A binder for this site faces a mixed chemical problem. The surface is built from helices and a loop near the start of the chain, and it sets aromatic and aliphatic side chains among lysines and glutamates. Covering the greasy patches means also accommodating the charges beside them. The target is an ArpU family transcriptional regulator from an unclassified Paenibacillus, possibly just one domain of it, and the binder is a nanobody.

Target sequence: MVIKKVLPEIDVKAISSVMSEIFKQYVICKCTVSNPDREQYQRDVESAVNLLADEEKDLITHKFMVSEYIKDYQVYNFMIDPPISKDTFMKIRASAFYKLAILFQERGILQL

Starting nanobody: QVQLQESGGGLVQAGGSLRLSCAASGNIFNIIFAGWYRQAPGKERELVAGIFDEGSTLYADSVKGRFTISRDNAKNTVYLQMNSLKPEDTAVYYCAVTRFEGPGSPSLKEYWGQGTQVTVSS

Modelled complex:
Amino acid sequence: MVIKKVLPEIDVKAISSVMSEIFKQYVICKCTVSNPDREQYQRDVESAVNLLADEEKDLITHKFMVSEYIKDYQVYNFMIDPPISKDTFMKIRASAFYKLAILFQERGILQL
Amino acid sequence: QVQLQESGGGLVQAGGSLRLSCAASGNIFNIIFAGWYRQAPGKERELVAGIFDEGSTLYADSVKGRFTISRDNAKNTVYLQMNSLKPEDTAVYYCAVTRFEGPGSPSLKEYWGQGTQVTVSS
């Protein structure tokens, strides 16, 4: 079995809508009565996120894994301690999204 | 603005070992991922092994337990130790890195080496 290749020169903006949809579905799966498929999806998302660096995991967890209504500035100003700049937030998110694109493809969650 | 130079390829008998090296130069800050890819004739290029800037690694199932990726930050070099080589490992192996370019578009860019041939004879 060959790992699906990462597309060359992937722009984080090109994958941001896909990541938003994946985490929206994750939140739905956590908040509803589960079945084996939803439990597997939840485990696959969580296992990928757990492989991120600590600051990436912190950002992804606060921004995407609790509620779909959290705004970026709430995360970088108030939920991350110490606060980080918007530019630092964007770099950490880009790194996290790149890693997750690879990991989600391996888990069959994402096709690029 | 990143240049990659692979070395260490060649001809080896099945069961043998090779170590590939990928030396990076230029604007090497903000590299978030380095990987080894391979492409056999008539096949799609595939990720073989990768290492993230914080040190975590991933491997294709076909090479787990046989290949090891590692990094020497002082030399800006990524290595692929390939053990227990099989004829199906025959391919051109490419080193690539992904760099965060800043908040503009594109925010990520991949830089590729020229490739090094690995041939495993039966």

Residues are numbered sequentially along each chain, not by an antibody scheme. All structures and binding effects here are computed, not measured, and may be mistaken.

At the start, the nanobody's Ile32 and Phe33 in CDR1, with Thr98, Leu108 and Glu110 in CDR3, surround the target's Tyr98. From CDR2, Asp53 and Glu54 form salt bridges with the target's Lys99. Every mutation is made in the nanobody, and each mutant is compared with the parent sequence, the best design up to that point.

The first mutant changes Glu54 to Leu and Ser56 to Glu in CDR2, and predicted binding is weaker. Leucine keeps the contact with the target's Ala53 but cannot form the salt bridge to its Lys99. The new glutamate only grazes the target's Leu51 and Leu52, which offer its charge no partner.

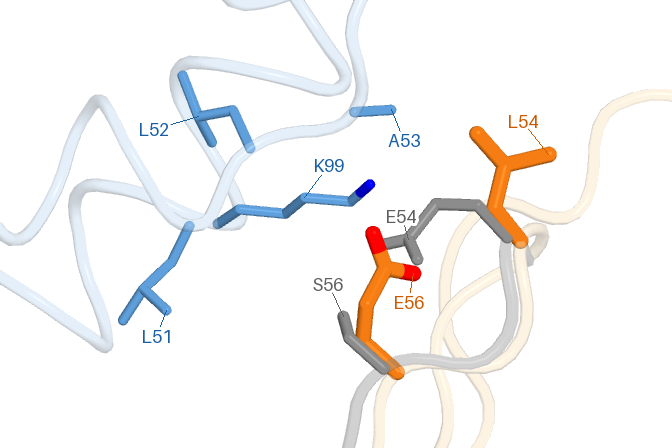
Glu54 to Leu and Ser56 to Glu near the target's Leu51, Leu52, Ala53 and Lys99, with old side chains gray, new ones orange and target residues blue. Dashes in these pictures mark polar contacts in a single prediction; a bond that most other predictions lack is treated as absent in the text.

Changing Thr98 to Phe and Leu108 to Trp is predicted to impair binding severely. Both original residues lie against the target's Tyr98, and the threonine hydrogen-bonds to it. The mutant cannot be placed reliably, so crowding by the large rings is only a guess.

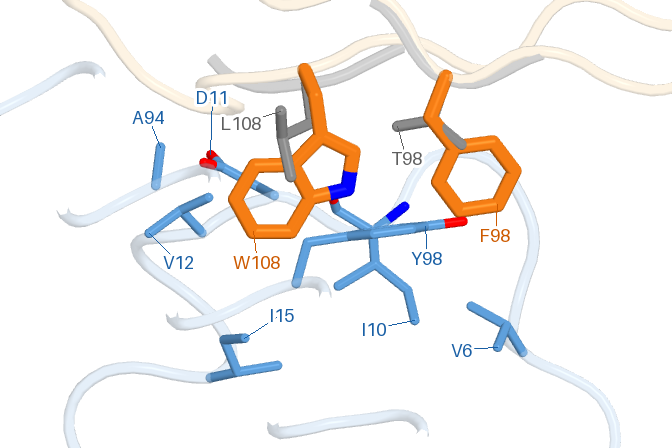
Thr98 to Phe and Leu108 to Trp, laid onto the parent's pose, near the target's Val12, Ala94 and Tyr98.

With Ser56 to Arg and Thr98 to Ile, predicted binding is much weaker. The modelled position is again uncertain. Isoleucine lacks the hydroxyl that threonine offers the target's Tyr98, but its effect cannot be separated from the arginine's.

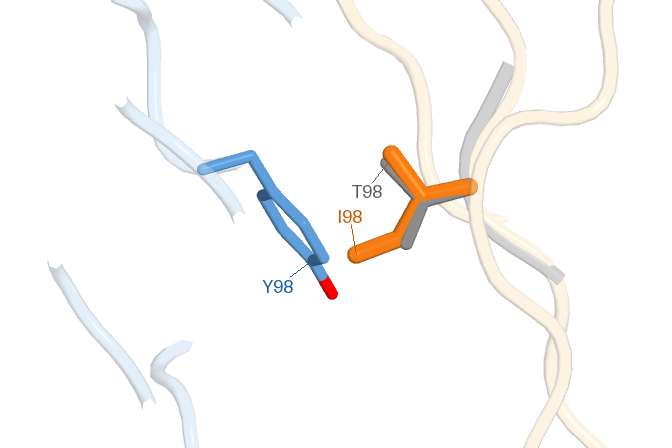
Thr98 to Ile, laid onto the parent's pose, beside the target's Tyr98.

Ile32 to Leu with Ser105 to Arg is predicted to be harmful. In the parent, Ile32 rests on the target's Ser95 and Tyr98, and Ser105 hydrogen-bonds to the target's Asp11. Arginine might seem a natural partner for aspartate, but no dependable structure emerges to show such a pairing.

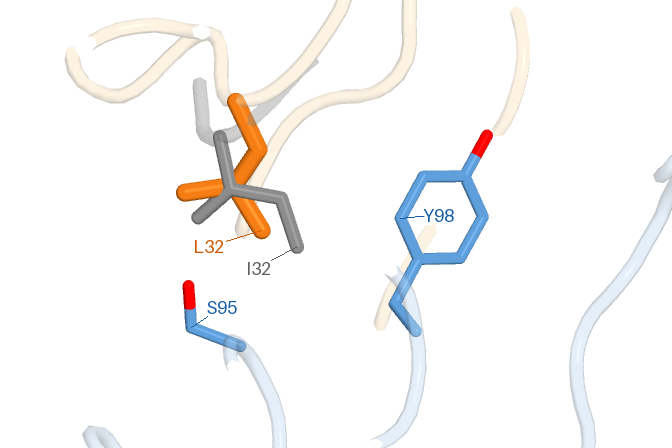
Ile32 to Leu beside the target's Ser95 and Tyr98.

Pairing Ile32 to Leu with Glu110 to Tyr is predicted to diminish binding. Leucine keeps isoleucine's contacts. Tyrosine spreads over the target's Pro8, Glu9 and Tyr98 and bonds to its Ile10 backbone, but gives up glutamate's hydrogen bond to that Tyr98. Hydrogen bonds from the nanobody's Asn30 and Ser105 also disappear. The starting design remains the parent.

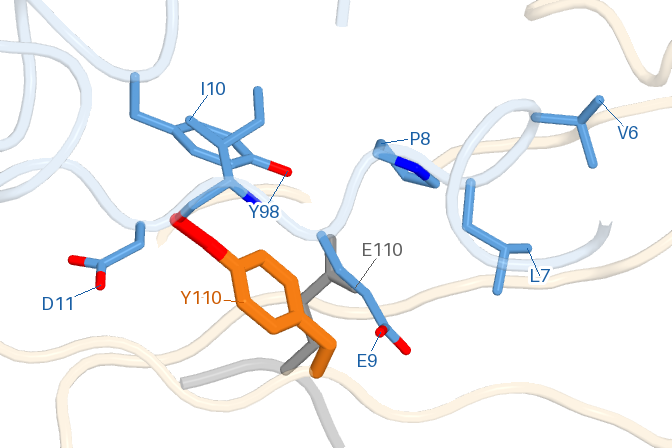
Glu110 to Tyr beside the target's Pro8, Glu9, Ile10 and Tyr98.

Leu58 to Ile in CDR2 with Pro106 to Tyr in CDR3 is predicted to improve binding. Both old residues only skimmed the target. Isoleucine now settles against the target's Glu106, and tyrosine covers its Met90 and Lys91. This added packing plausibly outweighs the loss of the hydrogen bonds from the nanobody's Asn30 and Ser105. The mutant becomes the parent sequence.

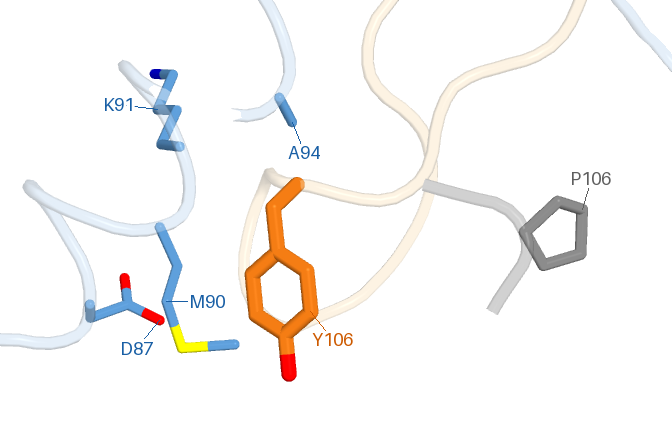
Pro106 to Tyr near the target's Asp87, Met90, Lys91 and Ala94, with the old binder laid onto the new pose.

Next come Glu54 to Ser and Gly104 to Tyr, and predicted binding is stronger. In the current parent, Glu54 pairs with the target's Lys99 but also sits near its negatively charged Glu56. Serine sheds both interactions while staying against the target's Ala53. Relief of repulsion may help, though Leu54 also removed the charge, in a mutant that fared worse. Position 104 has no lasting target contact before or after. Both mutations are carried forward.

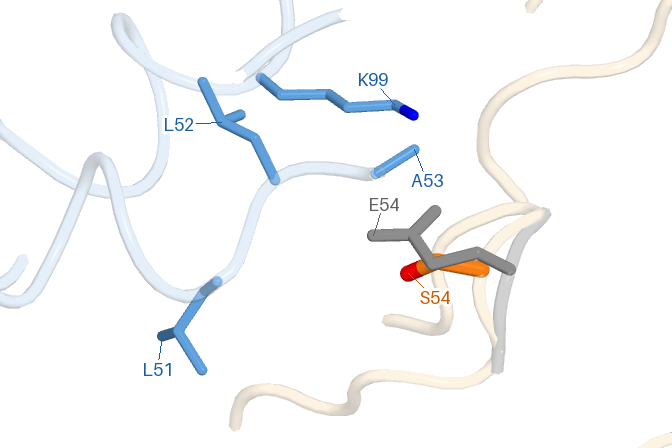
Glu54 to Ser near the target's Leu51, Leu52, Ala53 and Lys99.

The combination of Ser105 to Ile and Leu108 to Tyr is predicted to impair binding. Isoleucine finds no stable partner, while tyrosine touches the target's Tyr98 and reaches its Val12. However, the nanobody's Ile32, Phe33 and Ile58 each lose packing, suggesting that the larger ring disturbs the fit elsewhere.

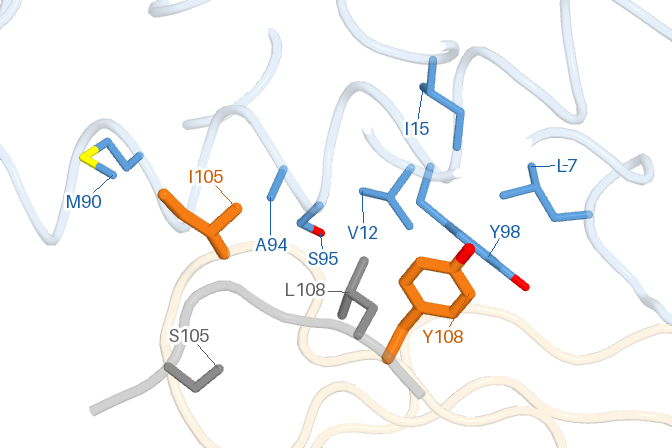
Ser105 to Ile and Leu108 to Tyr near the target's Val12, Met90, Ala94 and Tyr98.

Phe33 to Ser with Ser56 to Asn is predicted to be very harmful. The phenylalanine spans the target's Tyr98 and Ile102, a hydrophobic patch that serine is too small and polar to cover. That is the likelier cause, since Ser56 hardly meets the target, but the mutant's placement is too uncertain to tell.

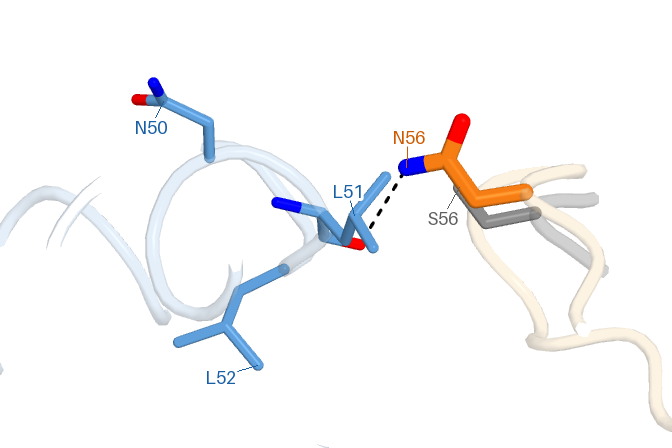
Ser56 to Asn near the target's Asn50, Leu51 and Leu52.

When Ile32 goes to Thr and Ser54 to Arg, predicted binding is far weaker. The nanobody docks differently, with Thr32 no longer on the target's Ser95 and Tyr98, and Arg54 merely brushing its Met79 and Asp81. Lost hydrophobic surface, or a positive charge near the target's Lys99, could disfavor the original arrangement.

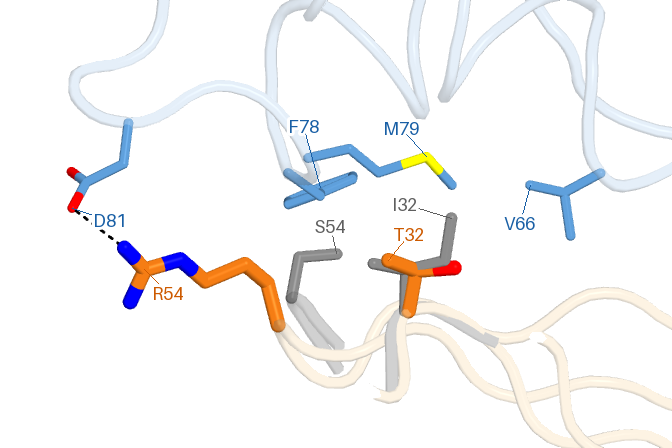
Ile32 to Thr and Ser54 to Arg, with the target's Phe78, Met79 and Asp81 and the old binder laid onto the new pose.

Phe100 to His with Leu108 to Val is predicted to diminish binding. Histidine keeps phenylalanine's contacts with the target's Lys91 and Ser95 but not with its Ala94, and valine still touches the target's Tyr98. Both replacements are smaller and probably bury less nonpolar surface.

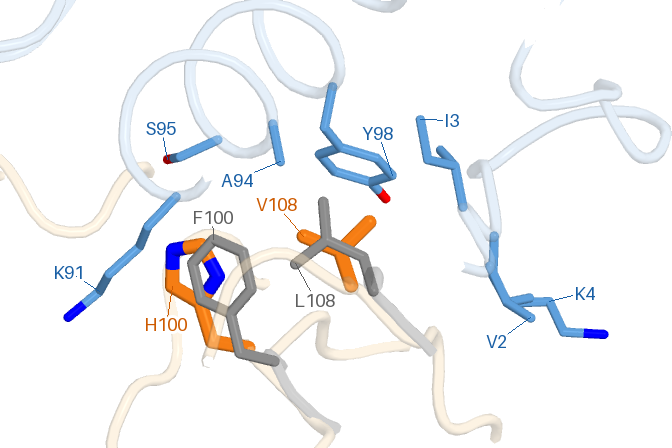
Phe100 to His and Leu108 to Val near the target's Lys91, Ala94, Ser95 and Tyr98.

A triple mutant, Phe33 to Thr, Ser54 to Met and Glu110 to Leu, is predicted to impair binding greatly. Threonine loses the target's Ile102, and leucine cannot make glutamate's hydrogen bonds to the target's Leu7 backbone and Tyr98. Methionine's added contact with the target's Leu52 apparently does not compensate.

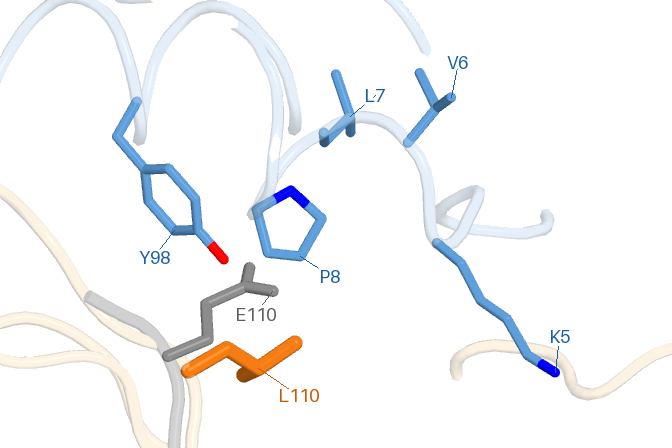
Glu110 to Leu beside the target's Leu7, Pro8 and Tyr98.

After Phe52 to Glu and Asp53 to Thr, predicted binding is much weaker. The ring that lay on the target's Lys99 and Leu103 is gone, as is the salt bridge to that lysine. The nanobody shifts to another pose, with Glu52 at the target's His62 and Met79, which suggests that the original pair helps to position CDR2.

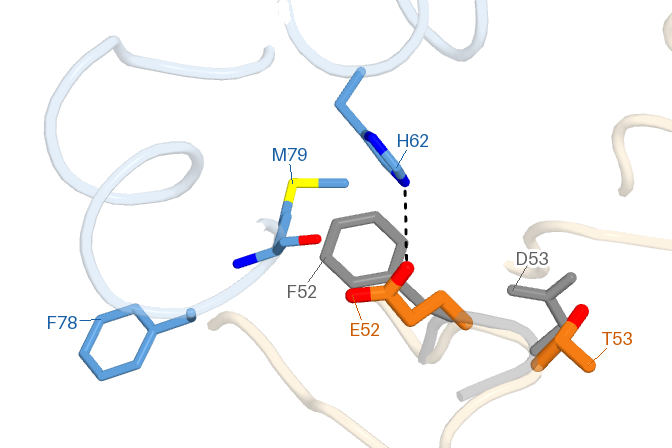
Phe52 to Glu and Asp53 to Thr, with the target's His62, Phe78 and Met79 and the old binder laid onto the new pose.

Phe33 to Leu with Phe52 to Leu is predicted to diminish binding sharply. Leu33 scarcely reaches the target's Tyr98 and Ile102, while Leu52 keeps the target's Lys99 but trades its Leu103 for Leu51. Hydrophobicity alone seems insufficient, and at least one position probably needs the reach of a ring.

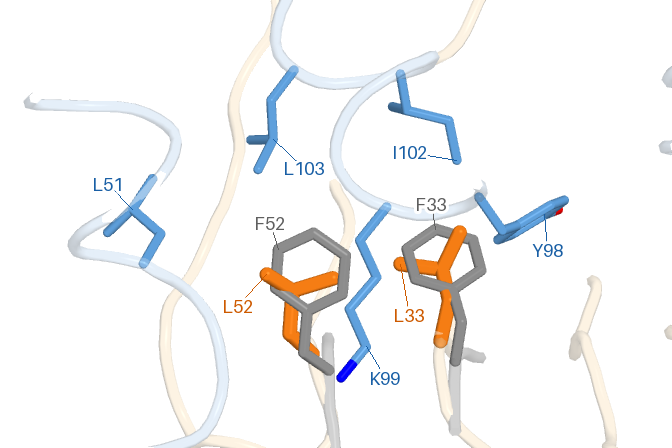
Phe33 to Leu and Phe52 to Leu near the target's Leu51, Tyr98, Lys99, Ile102 and Leu103.

Thr98 to Ile with Tyr106 to His is predicted to be harmful. Isoleucine adds contact with the target's Val6 but forfeits the hydrogen bond to its Tyr98, and the nanobody's Ile32 and Phe33 slip off that ring. Histidine stays on the target's Met90 and Lys91 but lacks the hydrogen bond that Tyr106 makes to the target's Asp87.

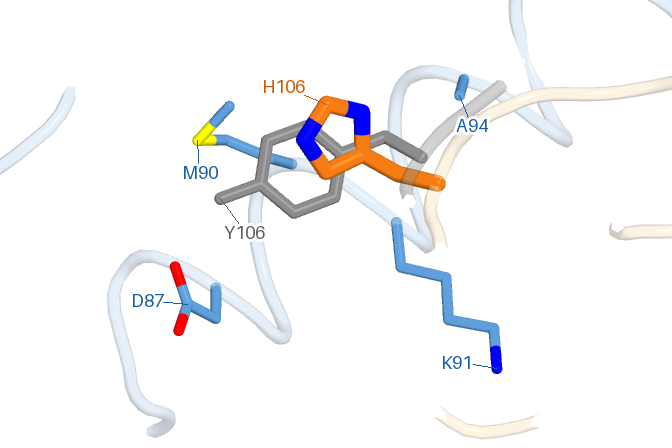
Tyr106 to His near the target's Asp87, Met90, Lys91 and Ala94.

Returning Ile58 to Leu while changing Leu108 to Ile is predicted to impair binding heavily. Both keep their contacts and add others, Leu58 with the target's Ile102 and Ile108 with its Val12 and Ala94. The contacts do not explain this result.

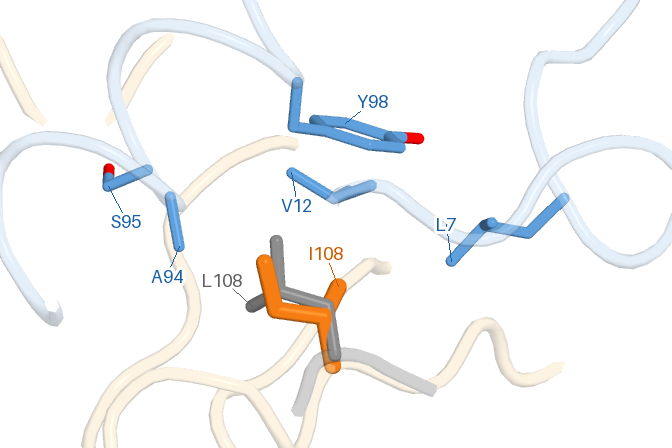
Leu108 to Ile near the target's Val12, Ala94 and Tyr98.

For Asp53 to Trp with Pro103 to Glu, predicted binding is far weaker. In an altered pose, tryptophan lies across the target's Lys99, Ile102 and Leu103, and glutamate forms a salt bridge with its Lys91. These look attractive, but they replace aspartate's salt bridge to the target's Lys99 and proline's backbone hydrogen bond to its Lys91, which may hold the parent in register.

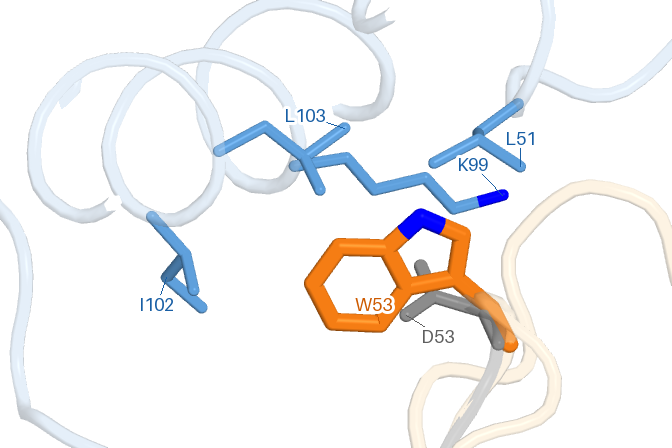
Asp53 to Trp near the target's Lys99, Ile102 and Leu103, with the old binder laid onto the new pose.

Combining Tyr106 to His with Leu108 to Gln is predicted to be strongly harmful. Histidine makes only glancing contact with the target's Met90 and Ala94. Glutamine bonds to the target's Ile10 backbone but puts a polar group against its Tyr98. The nanobody's Phe33 and Phe100 both lose packing, so the wider interface appears to loosen.

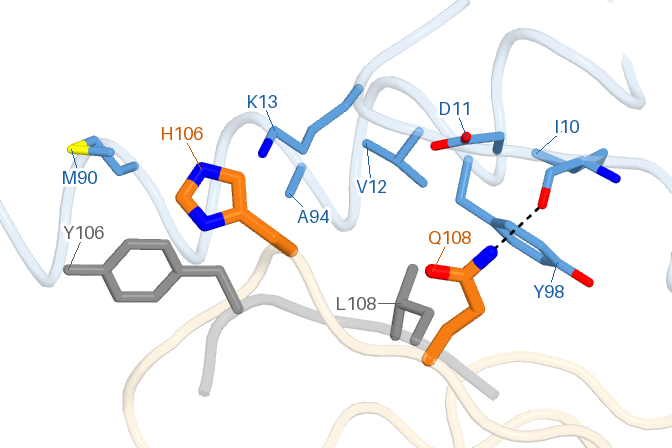
Tyr106 to His and Leu108 to Gln near the target's Ile10, Met90, Ala94 and Tyr98.

Ser56 to Gly, Gly102 to Ala and Tyr106 back to Pro are together predicted to boost binding. Glycine has no lasting target contact, alanine just brushes the target's Lys91, and proline keeps the target's Met90 while giving up its Asp87 and Lys91. The contacts offer little explanation, though alanine and proline may stiffen CDR3 in a useful shape. All three mutations are kept.

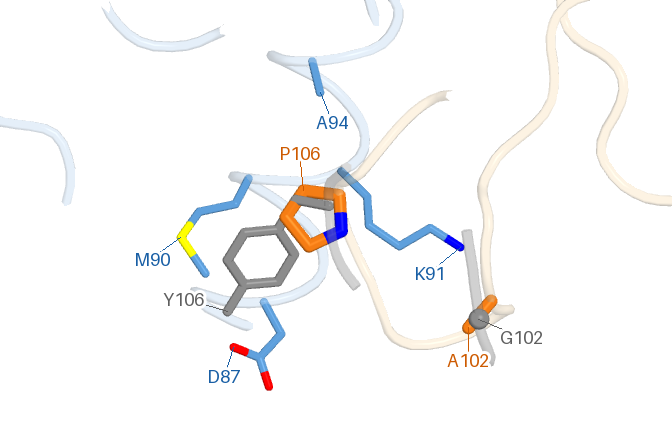
Gly102 to Ala and Tyr106 to Pro near the target's Asp87, Met90, Lys91 and Ala94.

This mutant is the best design overall, with a confidently modelled interface and predicted binding much stronger than at the start. It carries Glu54 to Ser, Ser56 to Gly, Leu58 to Ile, Gly102 to Ala and Gly104 to Tyr.

Final nanobody: QVQLQESGGGLVQAGGSLRLSCAASGNIFNIIFAGWYRQAPGKERELVAGIFDSGGTIYADSVKGRFTISRDNAKNTVYLQMNSLKPEDTAVYYCAVTRFEAPYSPSLKEYWGQGTQVTVSS

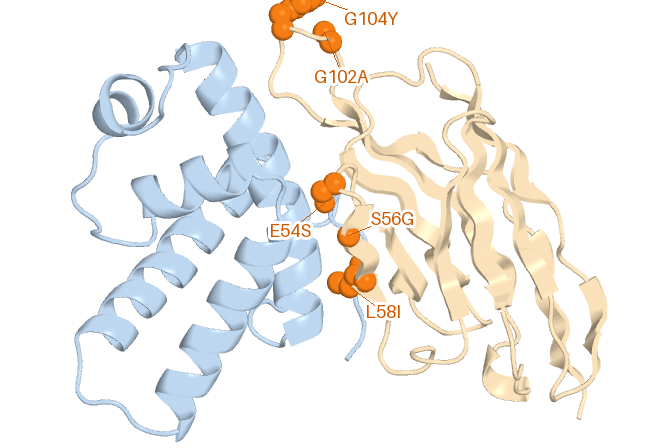
The final complex, with the target pale blue, the nanobody pale orange and side chains that differ from the start as orange spheres.

Because mutations always came in groups, preferences at single positions are inferences. The predictions favor a binder that encloses the target's Tyr98, using nonpolar Ile32, Phe33 and Leu108 for packing and polar Thr98 and Glu110 for hydrogen bonds. Around the target's Lys99, they favor an aromatic ring at nanobody position 52, an acid at 53 and a small neutral residue at 54. At the edges, the nanobody's Ile58 covers the target's Ile102, Leu103 and Glu106, while Phe100 and the Pro103 backbone hold the target's Lys91. The framework contributes too, with Leu47 bonding backbone to backbone with the target's Ile3, and Glu44 and Lys64 pairing with the target's Lys4 and Glu106.

The predictions disfavor shrinking the nanobody's interface phenylalanines, replacing its Leu108, or trading the hydrogen bonds to the target's Tyr98 and the Asp53 salt bridge for hydrophobic bulk. They favor keeping that core intact and making changes around its rim.